The target is a CBS domain-containing protein from Chloroflexota, and the binder is a nanobody.

Target sequence: MEVLMNYHLTAQEIMQTEIASISGNASVREAVLAMRYNGTRSLLVFLSDDTKTYGIISYTDVVHKVLAEGKDASQVLVRSIATIPAHTILADTTIQYIAQVFREHNIGHAPVLDEKHRVIGVVSMTDLITEGISEPE

Starting nanobody, numbered sequentially along the chain: EVQLQASGGGLVQPGGSLRLSCAASGIDLSFYALSWYRQAPGKQREVVATISADGTTDYQDSVEGRFTISRDMAKNTVYLQMNSLKPEDTAVYFCNAENIFKYGENYWGQGTQVTVSS

Predicted complex (target, then binder):
Amino acid sequence: MEVLMNYHLTAQEIMQTEIASISGNASVREAVLAMRYNGTRSLLVFLSDDTKTYGIISYTDVVHKVLAEGKDASQVLVRSIATIPAHTILADTTIQYIAQVFREHNIGHAPVLDEKHRVIGVVSMTDLITEGISEPE
Amino acid sequence: EVQLQASGGGLVQPGGSLRLSCAASGIDLSFYALSWYRQAPGKQREVVATISADGTTDYQDSVEGRFTISRDMAKNTVYLQMNSLKPEDTAVYFCNAENIFKYGENYWGQGTQVTVSS
Repeated sequence: MEVLMNYHLTAQEIMQTEIASISGNASVREAVLAMRYNGTRSLLVFLSDDTKTYGIISYTDVVHKVLAEGKDASQVLVRSIATIPAHTILADTTIQYIAQVFREHNIGHAPVLDEKHRVIGVVSMTDLITEGISEPE
Repeated sequence: EVQLQASGGGLVQPGGSLRLSCAASGIDLSFYALSWYRQAPGKQREVVATISADGTTDYQDSVEGRFTISRDMAKNTVYLQMNSLKPEDTAVYFCNAENIFKYGENYWGQGTQVTVSS
């Protein structure tokens, strides 16, 4: 079976619109449980005293900054390991360019912004692969 | 109705101690992170100490070892024990309760003044 390369697709077309989030004041343990409950590998991180700044926490952050360091997830707050501010993607950014951003910043998830700079979804490496590489009929 | 009532502020000499209390009503603390913030005149409000919904604590570097955040789940109250107070701790202190899963669902108590002066 041959595959199609769908480089023309944009962040808005492939992103997840059901956005799961967590406070930067939650523990990493609470974040991991929330990711499992929501079936996601990242969470948008909000800060109680800065409504204009968003972060993101992912499995990669937990693996690198908690597990690899031998830390206890119930002794670390989300804000101490999340990427704040998150690296963002504009809605009309194509798959190739999204992948370049992910490589450049060593990330696997990014909030997607509309032209008014509102978060409208989250795009992941899974979305890039699933939507970017498909089988014909 | 959710209400946070902060108390325990006052005037104290350097080296002294105070215990702030924040009584919460109308929420179940098991879903909320609780924090103490402070704001000195002309400065931005800053977080001092946080206790997450599962009991994990974190402190601003300048107060670590001197301040202790704790909570009593039966009384629905969060505390800030402040020891070895310094003039730079002078500020209005606020408690905050934030739902850890819902952006924008957070509550602020009224401030309580802490003044450290000889």

Everything below, structures and outcomes alike, is computed; no assay has tested whether any of these designs binds.

## Round 1: T50W + S52R

The starting design is the first parent. In its CDR2, T50 rests against N25 and L77 of the target, and S52 against A26. How does swapping these two small residues for a tryptophan and an arginine alter the interaction between binder and target?

The interaction is predicted to be greatly diminished, so the parent stays. The model no longer settles on a reliable placement, which leaves no new contacts to read. Both newcomers are far larger than the residues they replace, and crowding is a plausible reason.

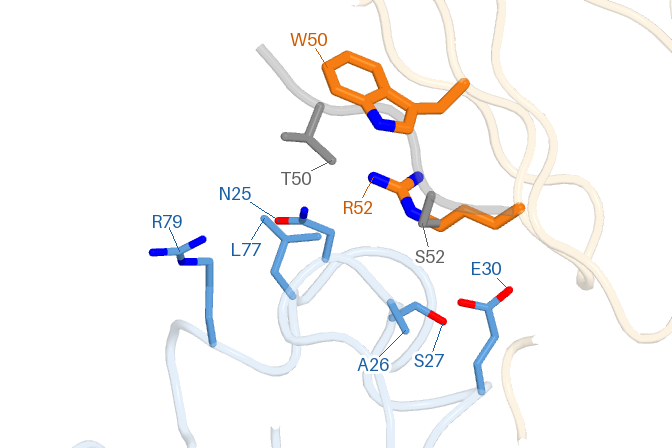
Close-up of T50W and S52R, with the old side chains in gray, the new ones in orange and target residues, including N25, A26 and L77, in blue. These views use one predicted model apiece and draw its polar contacts as dashes; the description keeps to bonds found in a majority of the models.

## Round 2: S52V + D54L + K102Y

D54, also in CDR2, is busy in the parent: it hydrogen-bonds to the target's S27, forms a salt bridge with R29, and its backbone hydrogen-bonds to E30, whose like charge sits close by. S52 touches A26, and K102 in CDR3 only grazes F46. What consequence do the three changes have for binding?

Binding is predicted to become much weaker, and the parent is kept. Again the model offers no trustworthy arrangement. Leucine cannot replace the negative charge that faces R29, which probably matters, though three changes arrive together.

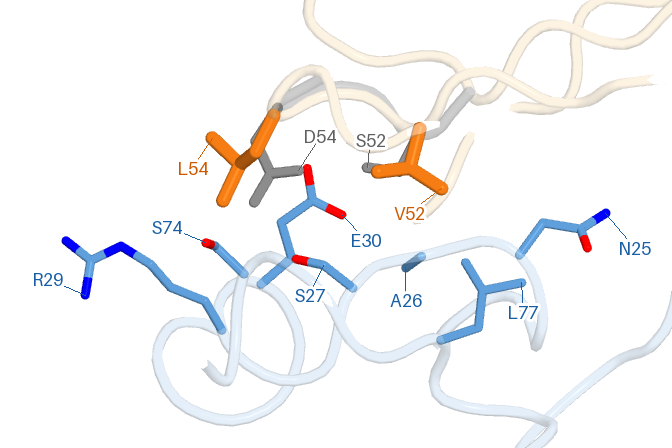
Close-up of S52V and D54L near target residues A26, S27, R29 and E30.

## Round 3: D54Q + E98H + K102Y

Now D54 becomes a polar but uncharged glutamine. E98 in CDR3, which hydrogen-bonds to the target's S23 and N25 and lies against F46 and S48, becomes histidine, and K102 again becomes tyrosine. Does the binder become less sticky toward the target?

Yes, much less sticky, by prediction, and the parent stands. No dependable pose emerges. Two acidic side chains have gone at once, so lost charge is a reasonable suspicion, but the round cannot say which loss counts more.

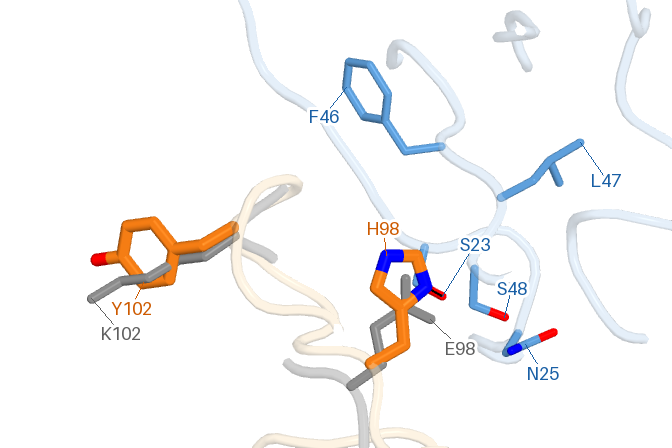
Close-up of E98H and K102Y near target residues S23, N25, F46 and S48.

## Round 4: A53V + T56N + Y103F

In CDR2, A53 lightly brushes E30, while T56 touches S27, S74, Q75 and L77, and its side chain hydrogen-bonds to the backbone of S74. In CDR3, Y103 lies on F46 and its side chain hydrogen-bonds to the backbone of T51. All three replacements look modest. How do they alter the interaction?

It is predicted to be greatly diminished, and the parent remains. The model finds no placement it can stand behind. F103 lacks the hydroxyl group that let tyrosine hydrogen-bond, but whether that, or either CDR2 change, is responsible stays open.

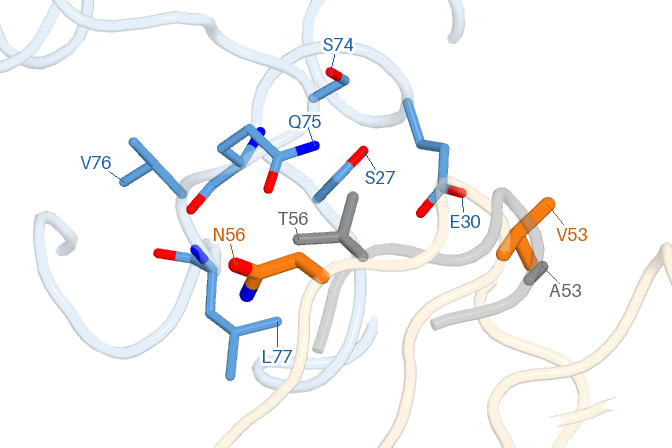
Close-up of A53V and T56N near target residues S27, E30, S74, Q75 and L77.

## Round 5: S35D + E98P

S35, in CDR1, makes only slight contact with N25. E98 is the CDR3 residue that hydrogen-bonds to S23 and N25. What happens to binding when the first gains a negative charge and the second becomes proline?

The prediction is much weaker binding, so nothing is carried forward. The interface cannot be modelled with any certainty. Proline's side chain has neither charge nor hydrogen-bonding groups, so it cannot do E98's work; the added charge at position 35 may also contribute.

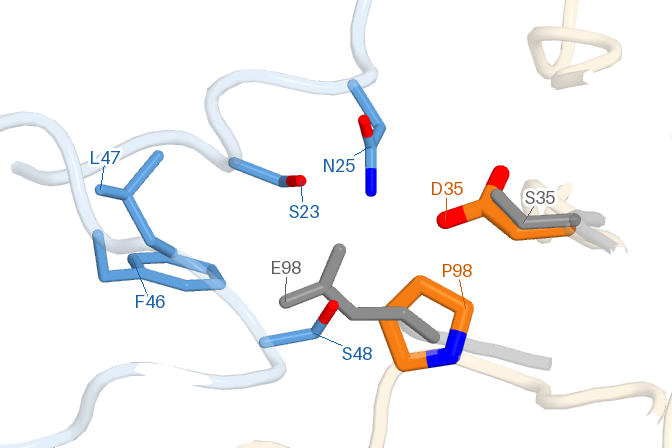
Close-up of E98P and S35D, laid onto the earlier design's pose, near target residues S23, N25, F46 and S48.

## Round 6: D54E + F101G

This time D54 keeps its charge and merely grows longer. F101, a CDR3 residue resting on the target's I22, loses its whole side chain. With this variant, does the binder become less sticky?

No, it is predicted to be about equally sticky, and the parent is retained. E54 keeps the hydrogen bond to S27, the salt bridge with R29 and the backbone hydrogen bond to E30. G101 has only faint contact with S21 and F46. Preserving the charge at position 54 may help explain why so little changes.

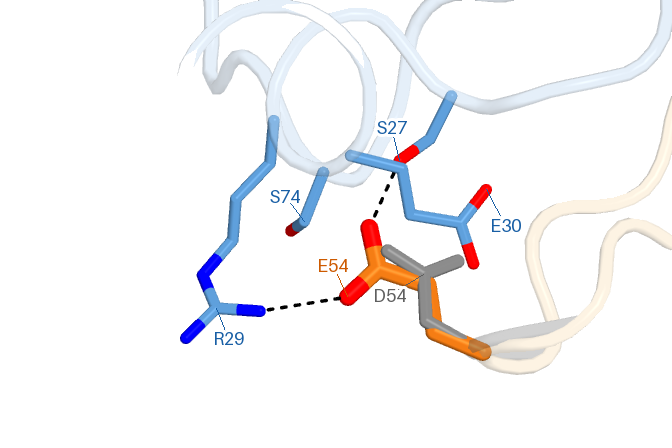
Close-up of D54E near target residues S27, R29, E30 and S74.

## Round 7: A53G + D58W

D58, at the far end of CDR2, touches L77 and forms a salt bridge with the target's R79. Tryptophan would give up that bridge. A53, which barely meets E30, becomes glycine. How is the interaction altered?

It is predicted to be enhanced, and both changes pass into the new parent. W58 still lies on L77, while the backbone of G53 hydrogen-bonds to E30. Nearby, I100 shifts from S23 and E30 toward I22. A broad, nonpolar ring against L77 may more than repay the lost salt bridge, although G53 could share the credit.

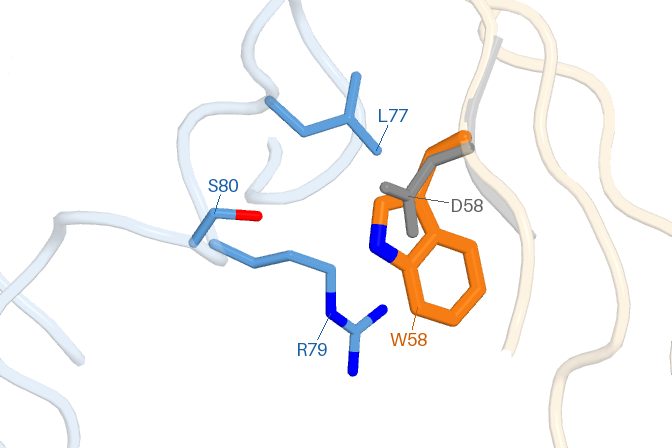
Close-up of D58W near target residues L77, R79 and S80.

## Round 8: T56N + I100R + Y103M

In the new parent, I100 of CDR3 touches I22 and A26 and pairs backbone to backbone with S23. Arginine there could meet the acidic E30. T56 still hydrogen-bonds to the backbone of S74, and Y103 to that of T51. What consequence does the trio have for binding?

Binding is predicted to become much weaker, so the parent holds. R100 does form a salt bridge with E30, and M103 reaches L44, F46 and Y54. But N56 keeps only S74, both side-chain hydrogen bonds to the target's backbone disappear, and E98 loses its bond to N25. The new salt bridge apparently does not compensate for the combined losses.

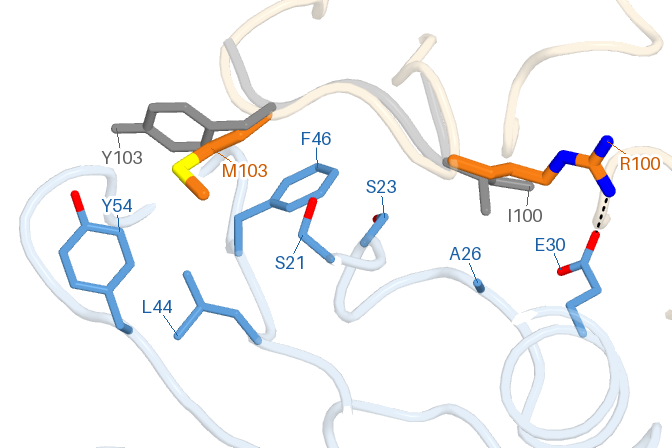
Close-up of I100R and Y103M near target residues S23, A26, E30, L44, F46 and Y54.

## Round 9: E98Y + Y103L

E98 hydrogen-bonds to S23, N25 and the backbone of S48, and also lies against F46. Y103 shares F46 and bonds to the backbone of T51. Do a tyrosine and a leucine in their places make the binder less sticky?

Yes, by a wide margin, according to the prediction, and the parent is unchanged. The modelled complex is too uncertain to yield contacts. Tyrosine can hydrogen-bond but carries no negative charge, so the loss of E98's acid is one likely factor; L103 may be another.

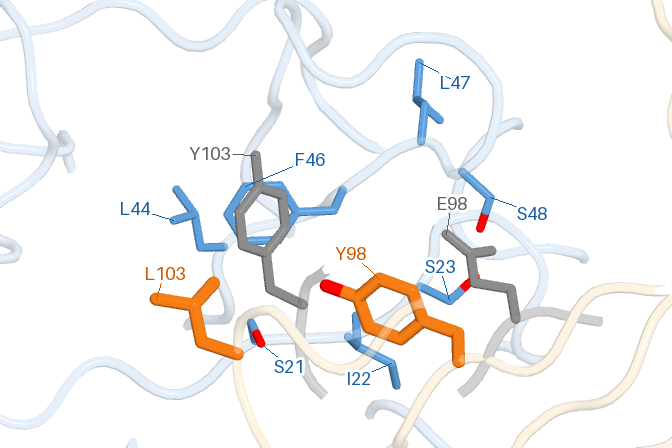
Close-up of E98Y and Y103L near target residues S23, L44, F46 and S48.

## Round 10: T56A + Y103E

Here T56 is trimmed to alanine, giving up its hydrogen bond to the backbone of S74. Y103 becomes glutamate, losing its aromatic ring beside F46 and its hydrogen bond to the backbone of T51. How does this pair alter the interaction?

The interaction is predicted to be enhanced, and both changes join the parent. A56 touches Q75 and L77. E103 still meets F46 and now hydrogen-bonds to Y54, while E98 gains a hydrogen bond to S48 and D54 touches S27 and S74. The new polar partnership with Y54 may account for part of the gain; the pair's shares cannot be separated.

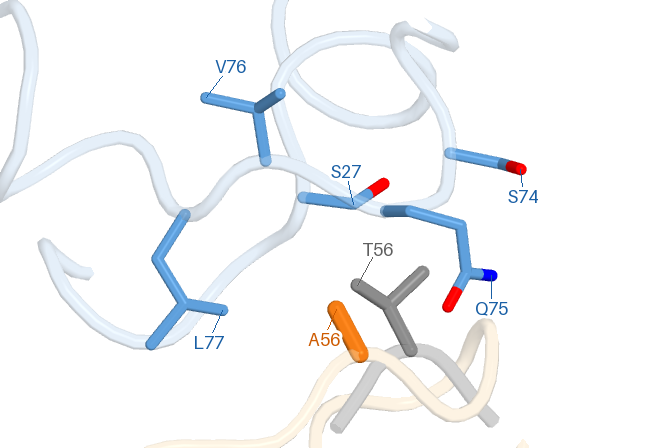
Close-up of T56A near target residues S27, S74, Q75 and L77.

## Round 11: D54E + A56V

Glutamate returns at position 54, now beside a valine replacing A56. In the parent, D54 bonds with S27, R29 and E30 and touches S74, while A56 meets Q75 and L77. What does this do to binding?

Binding is predicted to become weaker, and the parent stays. V56 finds the same two neighbors. E54 keeps S27 and R29 but loses the backbone hydrogen bond to E30 and the contact with S74, and E98 no longer bonds to S48. The longer acid may fit less neatly here, though valine's extra bulk cannot be ruled out.

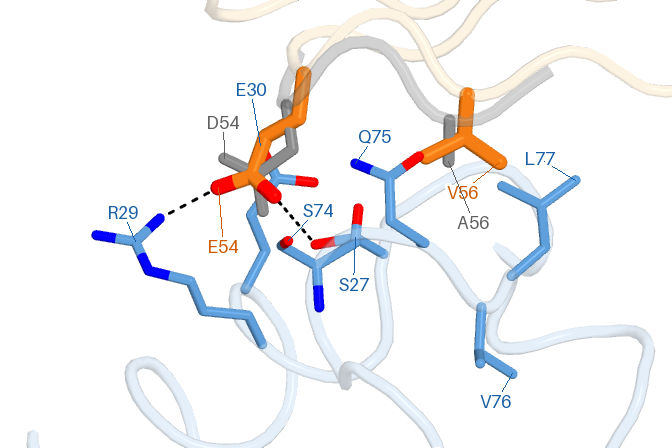
Close-up of D54E and A56V near target residues S27, R29, E30, S74, Q75 and L77.

## Round 12: A33G + F101L

A33 in CDR1 rests on N25, and F101 touches I22 and A34. Suppose the first loses its methyl group and the second its aromatic ring. Is the binder then less sticky?

Yes, it is predicted to be less sticky, and neither change is kept. G33 scarcely reaches N25, and L101 has only light contact with S21, I22, A34 and F46. Looser contact at both sites is a possible reason, but round 6 stripped position 101 bare with little predicted effect, so the blame cannot be assigned.

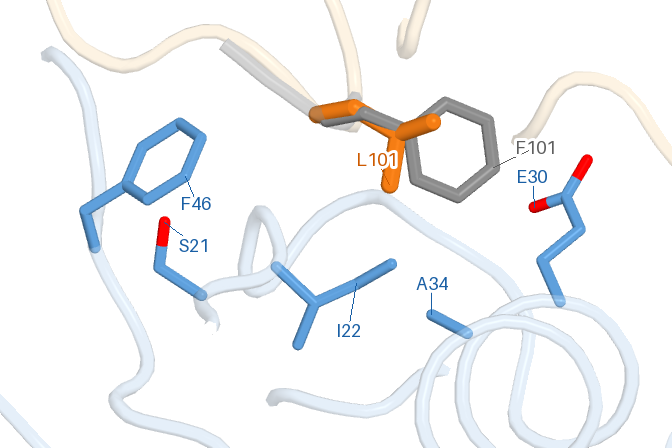
Close-up of F101L near target residues S21, I22, A34 and F46.

## Round 13: I100L + F101Y + N106Q

I100 touches S23, A26 and E30 and pairs with S23 through its backbone. F101 lies on I22 and A34. N106, also in CDR3, has no steady contact. How do three close chemical relatives alter the interaction?

They are predicted to enhance it, and all three enter the parent. L100 keeps the backbone pairing and A26 but drops its other contacts; Y101 keeps both of its neighbors; Q106 just reaches S48. The backbone of G53 again hydrogen-bonds to E30. These small shifts do not clearly explain the improvement.

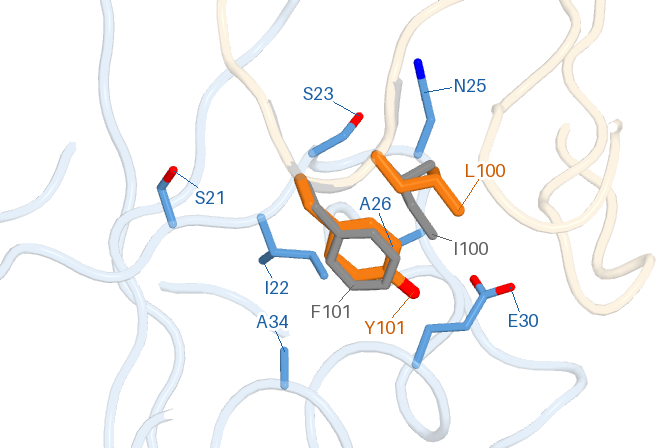
Close-up of I100L and F101Y near target residues I22, S23, A26, E30 and A34.

## Round 14: D54S + Q106M

Serine at position 54 can still hydrogen-bond, but it cannot form D54's salt bridge with R29. Q106, barely at S48, becomes methionine. What is the consequence for binding?

Weaker binding is predicted, and the parent is kept. S54 holds on to S27, keeps its backbone hydrogen bond to E30 and adds a side-chain bond to the backbone of S74. M106 rests more firmly on S48. With so much retained, the missing charge opposite R29 is the likeliest reason.

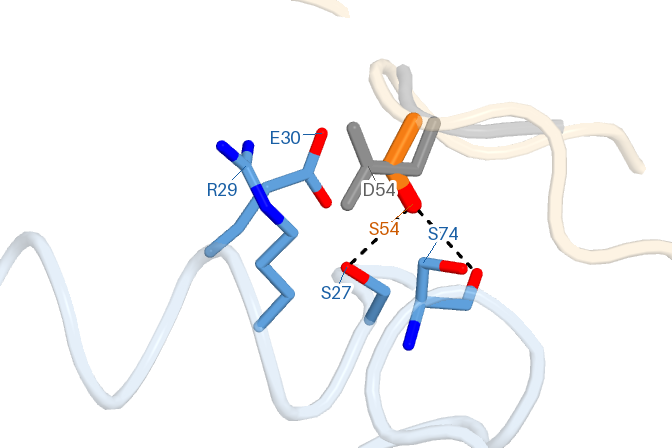
Close-up of D54S near target residues S27, R29, E30 and S74.

## Round 15: D28T + L34M

Both residues belong to CDR1, and neither has steady contact with the target. Does changing them make the binder less sticky?

No, it is predicted to be about equally sticky, and the parent goes on unchanged. T28 and M34 make no steady contacts either, which fits the flat result.

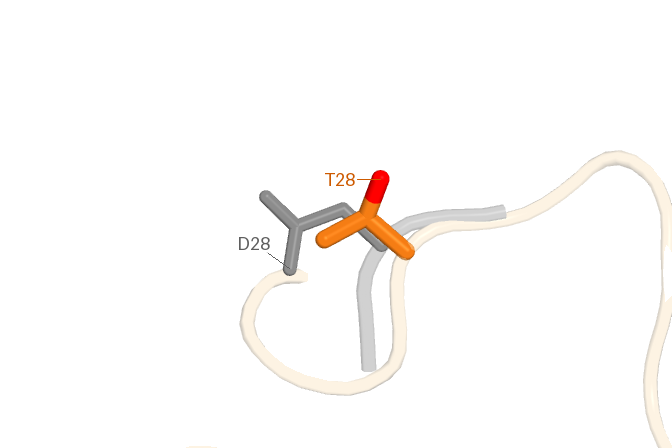
Close-up of D28T, with no target residue near enough to be drawn.

## Round 16: S30P + G53E + L100Y

S30 in CDR1 brushes E30, G53 hydrogen-bonds to E30 through its backbone, and L100 touches A26 while pairing with S23. How do proline, glutamate and tyrosine at these sites alter the interaction?

It is predicted to be greatly diminished, and the parent survives. Y100 keeps its backbone pairing and touches N25, A26 and E30. Yet E53 sets a negative charge near the equally negative E30, and D54 loses its backbone hydrogen bond and contact there. Repulsion is a plausible cause, though not an isolated one.

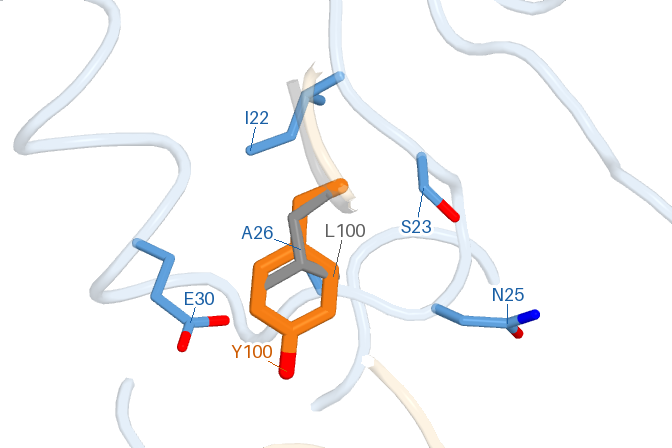
Close-up of L100Y near target residues S23, N25, A26 and E30.

## The final design

The best design overall is the parent that came out of round 13. It carries A53G, T56A, D58W, I100L, F101Y, Y103E and N106Q, and is predicted to bind far more strongly than the start.

Final nanobody sequence: EVQLQASGGGLVQPGGSLRLSCAASGIDLSFYALSWYRQAPGKQREVVATISGDGATWYQDSVEGRFTISRDMAKNTVYLQMNSLKPEDTAVYFCNAENLYKEGEQYWGQGTQVTVSS

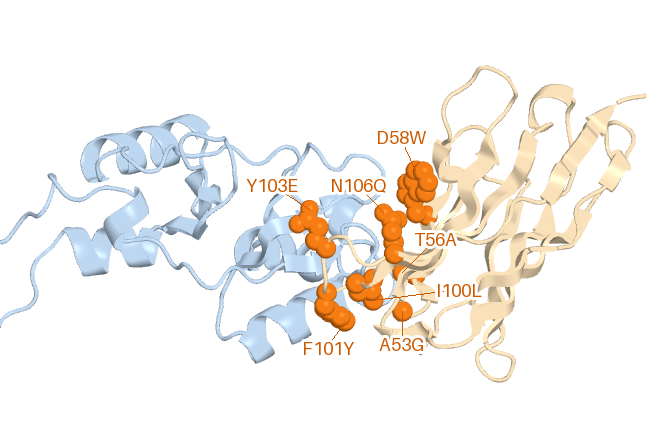
The whole final complex, with the target in pale blue, the binder in pale orange and the side chains that differ from the start as orange spheres.

## What this target wants from a binder

The predictions favor a short acid at position 54, facing the target's S27, R29 and E30. Leucine, glutamine and serine all appeared in weaker designs; glutamate was neutral in one pairing and weaker in another. They also favor keeping E98, which hydrogen-bonds around S23, N25 and S48: histidine, proline and tyrosine each came with a steep predicted loss, always alongside other changes.

Near L77, a large aromatic at position 58 and a small alanine at 56 look favorable. Position 53 seems to suit glycine, with valine and glutamate both found in much weaker designs. At 103, glutamate beside F46 and Y54 did well, whereas phenylalanine, methionine and leucine did not. Leucine at 100 and tyrosine at 101 belong to the best design, but their separate contributions are unknown.

What to avoid, on this evidence, is bulk at 50 and 52, extra negative charge close to E30, and trading away the acids at 54 and 98. Most changes were tested in company, so these are leanings to test one at a time, not rules.